A minibinder on the helical face of a cytochrome c domain-containing protein

The binder covers a surface formed by two helical stretches of its target, a cytochrome c domain-containing protein. Alanine, valine and leucine side chains make up the middle of this patch, and polar residues border it.

Target sequence: MQLPAEAVAATVLIEVVRISALPTRRGVPYPGPVVAHWAGSEADAALVLIESLPGSEQHRCGFSPGWSIRAYGDSLDLALFEAAFCFTCHEVRMQGPAVPPALATQFFDPGALSAQTLLSLFRKAAP

Starting binder, 65 residues: QNGRLFLAFLELITQLFESDDFDKSYDELIKLIEKSGLSEDFKSILRMAVANEYEERKKKKEEQQ

Computed backbone of the complex, before any changes:
């Protein structure tokens, strides 16, 4: 999976969100409690895992994301990007000032070890 | 550095669990991860990956019986 390279390099903090609903409009963060913070090398390791997700073909699915990450740089006022993960749809949707349109919607192989491991990482964050 | 080694370990995990001796593969992979120069944050994720692959392979074997 491709993340915005400059935003990844600038990330110092990740908020992990257990999504409770879809946002009311485009650009609004996904609602839900922040269940974990990943900082420094912990954020770096999580982003490398996410980038390791193998791509898969587009398919029809009702996007029902369970978790998102919000990535922050030097300013905590606005996330560089938010990535919402639907493990039912095997789909990721990204939004934020650092996200080019070509990266906004991506599909991943749910059978891949990295995908199963990412789901485990999210579930550990929200036991 | 850490990223390249991490990705190499993900591939190695898949390859070593192609063996029928899943317990041996599990133990060998954990030893290799612990001896690596990776940071603890990367090692923690790799240990999860080993556990996930081990459980998946055992599940598939049970379904074939």
């Amino acid at each position: 999976m491709q993340l915005p390279a400059e935003a990844v390099a600038a990330t110092v903090l990740i908020e992990v969100v257990r999504i409770s609903a879809l946002p009311t409009r485009r650009g609004v963060p996904y609602p839900g409690p922040v269940v974990a913070h990943w900082a420094g090398s912990e954020a770096d390791a999580a982003l490398v895992l996410i980038e390791s997700l193998p791509g898969s073909e587009q398919h029809r699915c009702g996007f029902s994301p369970g978790w998102s990450i919000r990535a922050y740089g030097d300013s905590l006022d606005l996330a560089l990007f938010e990535a919402a993960f639907c493990f039912t749809c095997h789909e990721v949707r990204m939004q934020g000032p650092a996200v080019p349109p070509a990266l906004a919607t991506q599909f991943f192989d749910p059978g891949a070890l990295s995908a199963q491991t990412l789901l485990s990482l999210f579930r550990k964050a929200a036991p | 550095q850490n990223g390249r080694l991490f990705l190499a370990f993900l591939e190695l995990i898949t390859q070593l669990f192609e063996s029928d001796d899943f317990d041996k593969s599990y133990d060998e992979l954990i030893k290799l991860i612990e001896k690596s120069g990776l940071s603890e944050d990367f090692k923690s994720i790799l240990r999860m990956a080993v556990a996930n692959e081990y459980e998946e392979r055992k599940k598939k074997k049970e379904e074939q019986q």

All structures here are predictions, and every statement about binding rests on computed assessments of their interfaces, not on measurement.

From the binder's first helix, Phe6, Leu7, Leu10 and Ile13 reach the target. From its third helix, Asp41, Phe42 and Ile45 meet the target stretch from Ser41 to Leu49, while Met48, Ala49 and Asn52 meet the stretch from Leu113 to Leu121. Each variant is built from, and compared with, the parent sequence, meaning the best design so far.

The variant combining D41G, F42T, E56T and K61A ranks far lower than the parent sequence. Gly41 keeps a backbone hydrogen bond to target Ser41 but loses Glu42, and Thr42 only grazes target Ala45, where phenylalanine covered both Ala45 and Val48. The other two positions contribute little contact. Lost nonpolar surface is a plausible cause, although no change is isolated.

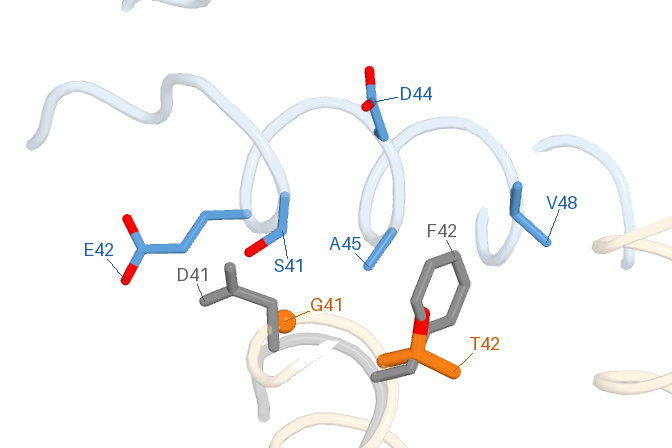
D41G and F42T near target Ser41, Glu42, Ala45 and Val48, with old side chains gray, new ones orange and target residues blue. Throughout, dashed lines are the polar contacts of just the one model drawn; a bond that most other predictions lack is treated as absent in the text.

F42W is predicted to be neutral. The larger ring keeps target Ala45 and Val48 and adds Asp44, but binder Leu10 and Ile45 lose their hold on target Leu113 and Leu49, respectively. Gains and losses may cancel, and the change is not kept.

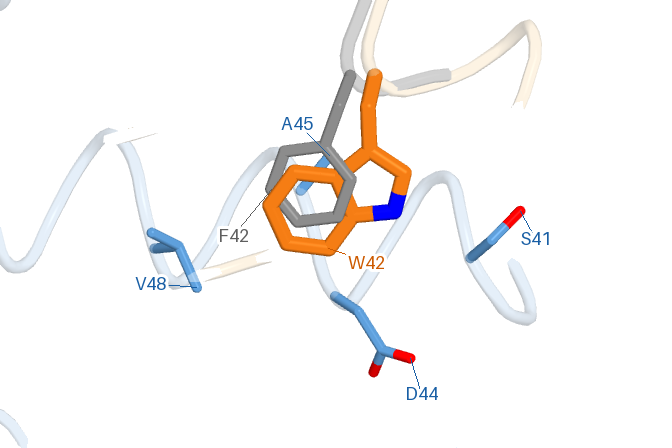
F42W beside target Asp44, Ala45 and Val48.

With A49L, predicted binding is much weaker. The alanine's methyl group fits against target Leu113 and Thr117, whereas the leucine variant finds no reliable placement. There is probably too little room for a larger side chain.

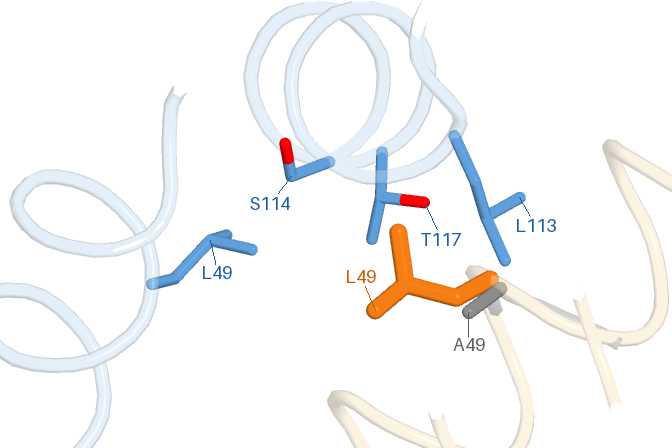
A49L overlaid on the parent pose, near target Leu113 and Thr117.

N52V ranks higher. Asparagine donates or accepts hydrogen bonds with target Thr117, Ser120 and the backbone of Gln116; valine gives these up and rests against Leu113 and Gln116. Interfacial hydrogen bonds largely replace bonds to water, so covering an exposed leucine may be worth more. N52V enters the parent sequence.

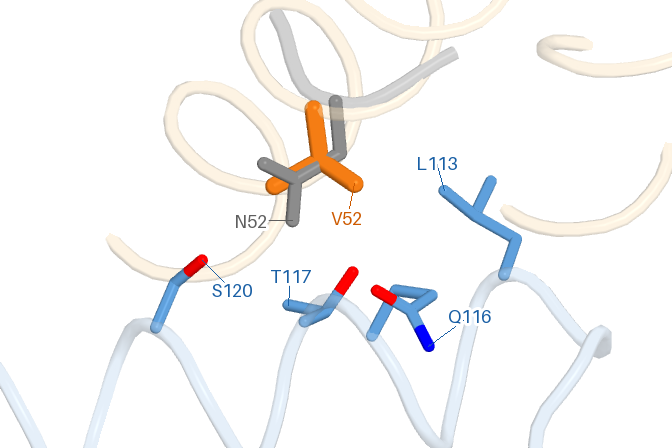
N52V among target Leu113, Gln116, Thr117 and Ser120.

The calculation strongly disfavors I13V. Binder Ile13 contacts target Leu113, and with one methylene group removed the complex is no longer modelled with confidence. Valine may be too short to bridge the gap.

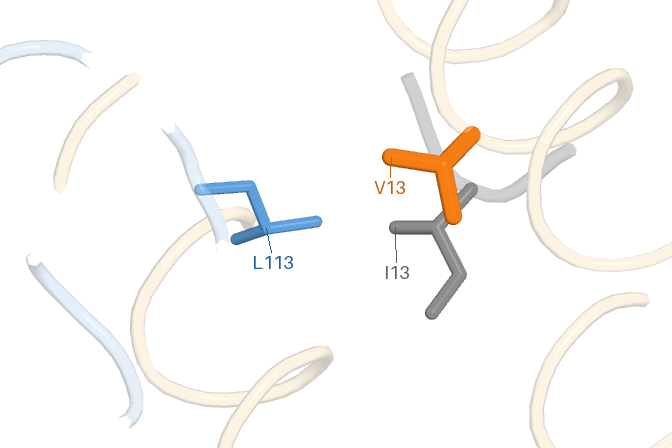
I13V superimposed on the parent pose, beside target Leu113.

L10T is predicted to be highly deleterious. Leucine also lies against target Leu113, and threonine yields no dependable binding arrangement. A shorter, polar side chain probably weakens nonpolar packing, at the interface or within the binder.

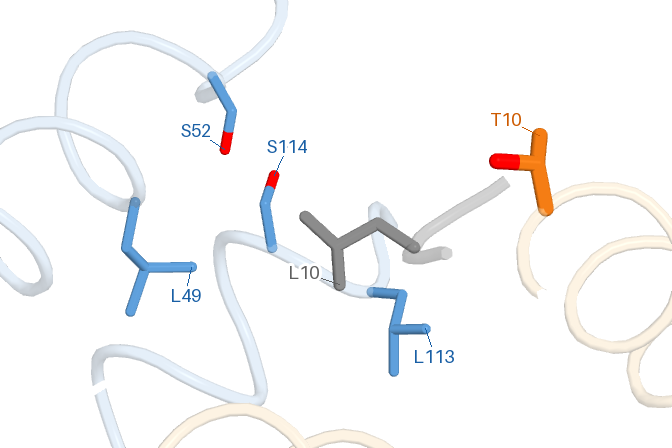
L10T placed on the parent pose, near target Leu49, Leu113 and Ser114.

Together, L10A, D41N, S44A and E53T rank far lower, and the binder's position becomes uncertain. In the parent, Asp41 hydrogen-bonds to target Ser41 and Glu42, while binder Ser44 and Glu53 make little or no contact. Shortening Leu10 could suffice, given the threonine result, but the effects cannot be separated.

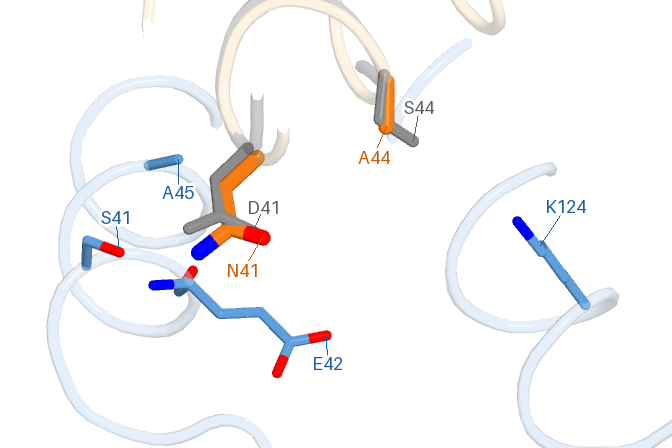
D41N and S44A overlaid on the parent pose, near target Ser41, Glu42 and Lys124.

F6Y makes predicted binding much weaker. Phenylalanine lies over target Val48 and Leu49, and adding a hydroxyl leaves the docking unresolved. That group may crowd the site or be buried without a hydrogen-bonding partner.

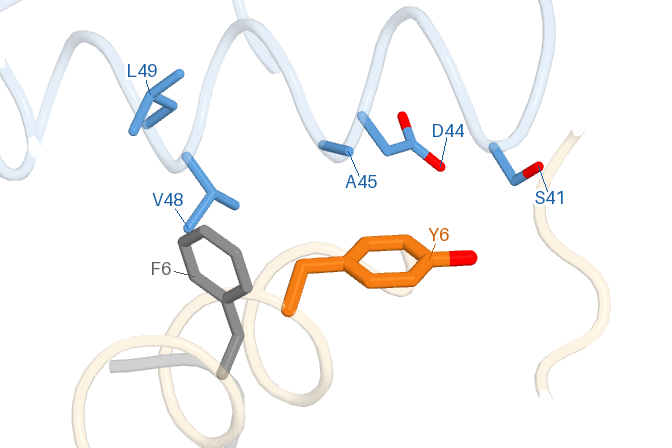
F6Y near target Ala45, Val48 and Leu49.

The set F6I, D41H, S44D and A49L is strongly disfavored, with no convincing complex. It removes the ring from target Val48 and Leu49, alters the polar contact with Ser41 and Glu42, and repeats A49L, which is damaging alone. Little can therefore be inferred about the other changes.

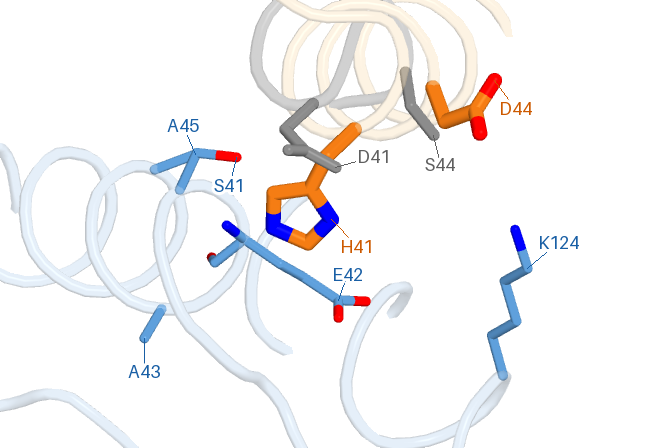
D41H and S44D placed on the parent pose, near target Ser41, Glu42 and Lys124.

M48T is predicted to be beneficial. Methionine stretches across target Thr117, Ser120, Leu121 and Lys124. Threonine retains Thr117 and Leu121 and forms a hydrogen bond to Lys124; binder Ile45 now reaches Leu121 too, although Leu7 loosens from target Ser52. A side chain bearing both methyl and hydroxyl groups seems to suit this border between nonpolar and charged surface. M48T is carried forward.

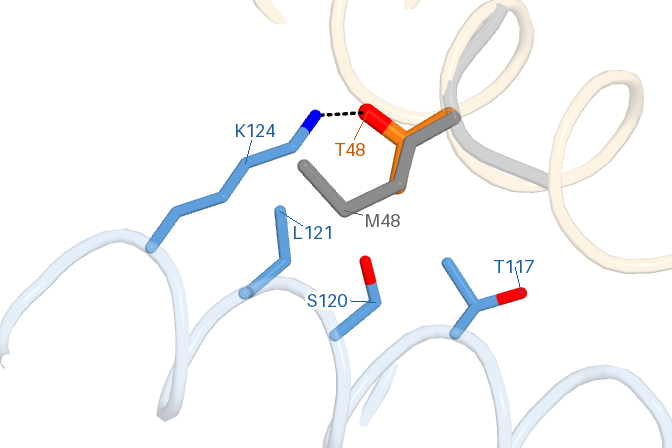
M48T beside target Thr117, Ser120, Leu121 and Lys124.

A variant with F6L, L7E, L10I and D41S ranks far lower and cannot be placed reliably. It reshapes the side chains facing target Val48, Leu49 and Leu113, introduces a charge near Ser52, and removes the carboxylate beside Ser41. Binder positions 6 and 10 are already known to be sensitive, but neither can be singled out.

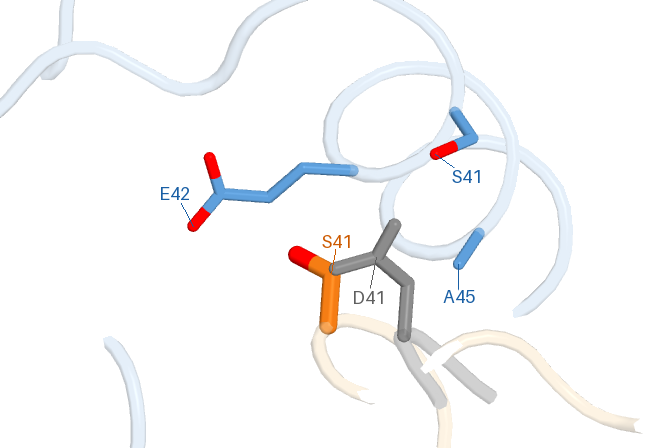
D41S superimposed on the parent pose, near target Ser41, Glu42 and Ala45.

L16K, S39E, D41G and F42Y together leave the ranking essentially unchanged. Tyr42 contacts target Ser41, Asp44 and Ala45 but not Val48, and Gly41 bonds to Ser41 through its backbone. Glu39 reaches the same serine but brings its charge close to target Asp44, while Lys16 stays out of contact. Evidently Asp41 is dispensable in this combination. The parent sequence stands.

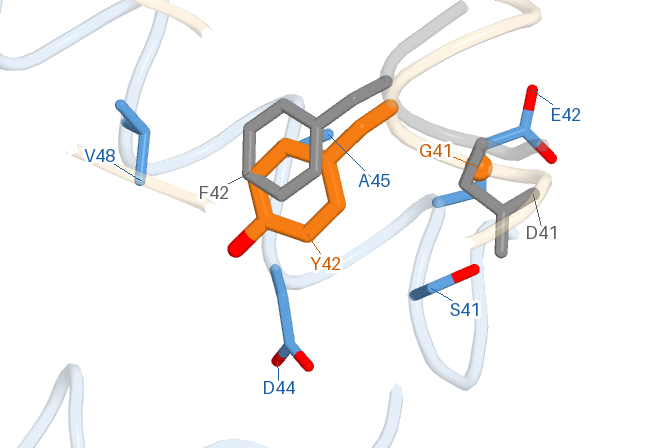
D41G and F42Y near target Ser41, Asp44, Ala45 and Val48.

F42W, now on the parent containing Thr48 and Val52, is predicted to be highly deleterious. The binder shifts: tryptophan leaves target Val48 and lies against Trp38, Glu42, Ala45, Ala46 and Leu121, while binder Leu10 and Thr14 lose target Leu113. The same change was neutral earlier, so its effect appears to depend on the surrounding sequence.

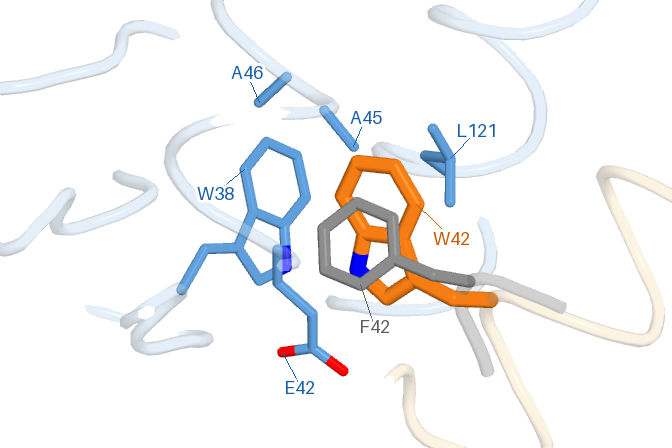
F42W near target Trp38, Glu42, Ala45 and Leu121, with the parent binder laid onto the new pose.

The combination N2Q, I30M, D41G and F42W is favored by the calculation. Trp42 sits on target Asp44, Ala45 and Val48, Gly41 makes its backbone hydrogen bond to Ser41, and binder Ile45 gains Ala46. Binder Leu10 and Thr14 again lose target Leu113, and Gln2 and Met30 have no persistent target contact. Since tryptophan alone is disfavored in this parent, the accompanying changes matter. Glycine may let the ring settle by removing an acidic side chain beside target Glu42, but this is not tested separately. All four changes are retained.

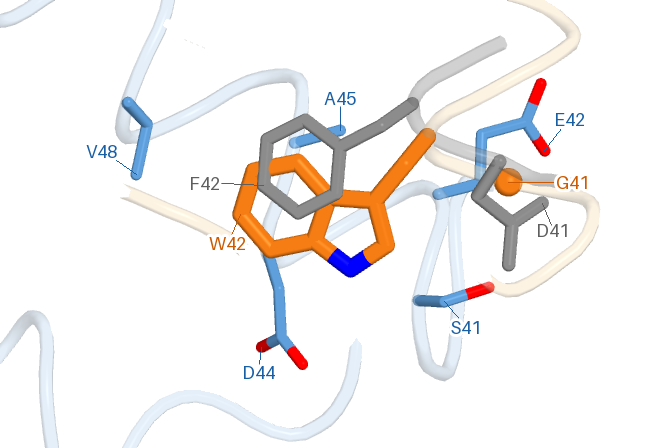
D41G and F42W beside target Ser41, Glu42, Asp44, Ala45 and Val48.

Predicted binding falls sharply with F6R. Arginine replaces the ring on target Val48 and Leu49, and no trustworthy arrangement emerges. Burying a charge against these nonpolar residues is likely to be costly.

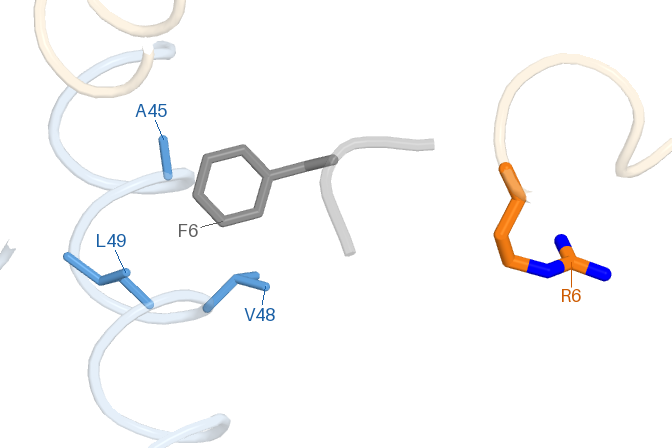
F6R overlaid on the parent pose, near target Ala45, Val48 and Leu49.

T14V ranks level with the parent sequence. Valine makes fuller contact with target Leu113, which threonine only brushes, but this brings no predicted advantage, and the change is not adopted.

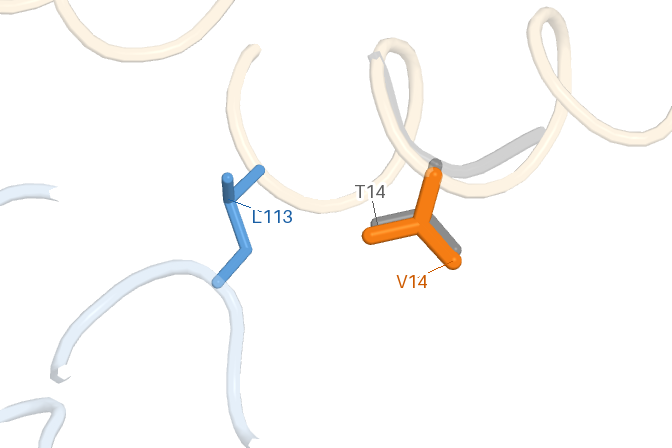
T14V beside target Leu113.

G37D is predicted to be neutral. Neither glycine nor aspartate at this binder loop position engages the target, which is consistent with the lack of effect. The parent keeps its glycine.

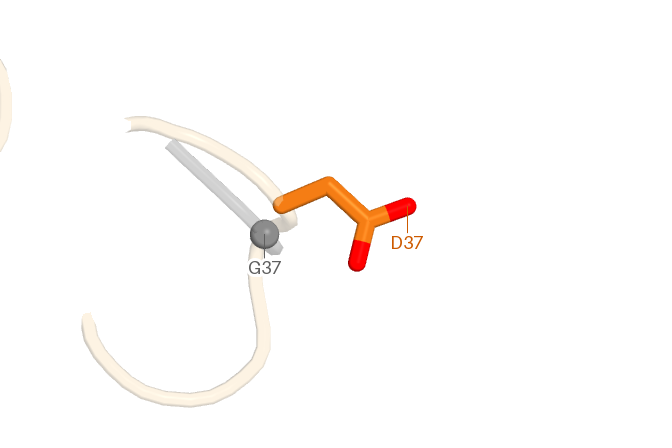
G37D, with no target residue close enough to be drawn.

The best design overall carries N2Q, I30M, D41G, F42W, M48T and N52V. It ranks far higher than the starting binder, and its interface is predicted with confidence.

Final sequence: QQGRLFLAFLELITQLFESDDFDKSYDELMKLIEKSGLSEGWKSILRTAVAVEYEERKKKKEEQQ

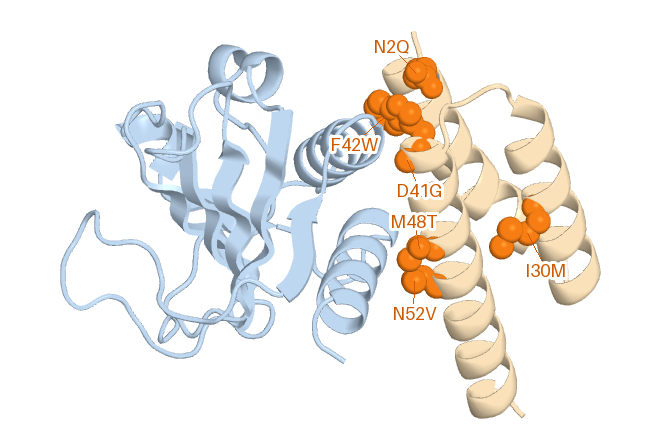
The final complex, with the target pale blue, the binder pale orange and side chains that differ from the start as orange spheres.

The predictions favor a closely fitted, mostly nonpolar binder face. Target Val48 and Leu49 are best covered by Phe6, with Leu7 alongside, and target Leu113 by Ile13, a small Ala49 and a nonpolar Val52. Binder Ile45 spans target Ala45, Ala46 and Leu121. Leu10 is worth keeping, even though its contact with Leu113 fades in the final model. At the polar borders, the calculation favors Thr48 for its reach to target Lys124, and a backbone hydrogen bond from position 41 is enough at target Ser41. Position 42 suits an aromatic ring, with tryptophan favored only in the set that includes Gly41. The changes to avoid, by the same predictions, are a hydroxyl or charge at binder position 6, shorter side chains at 10 and 13, and added bulk at 49.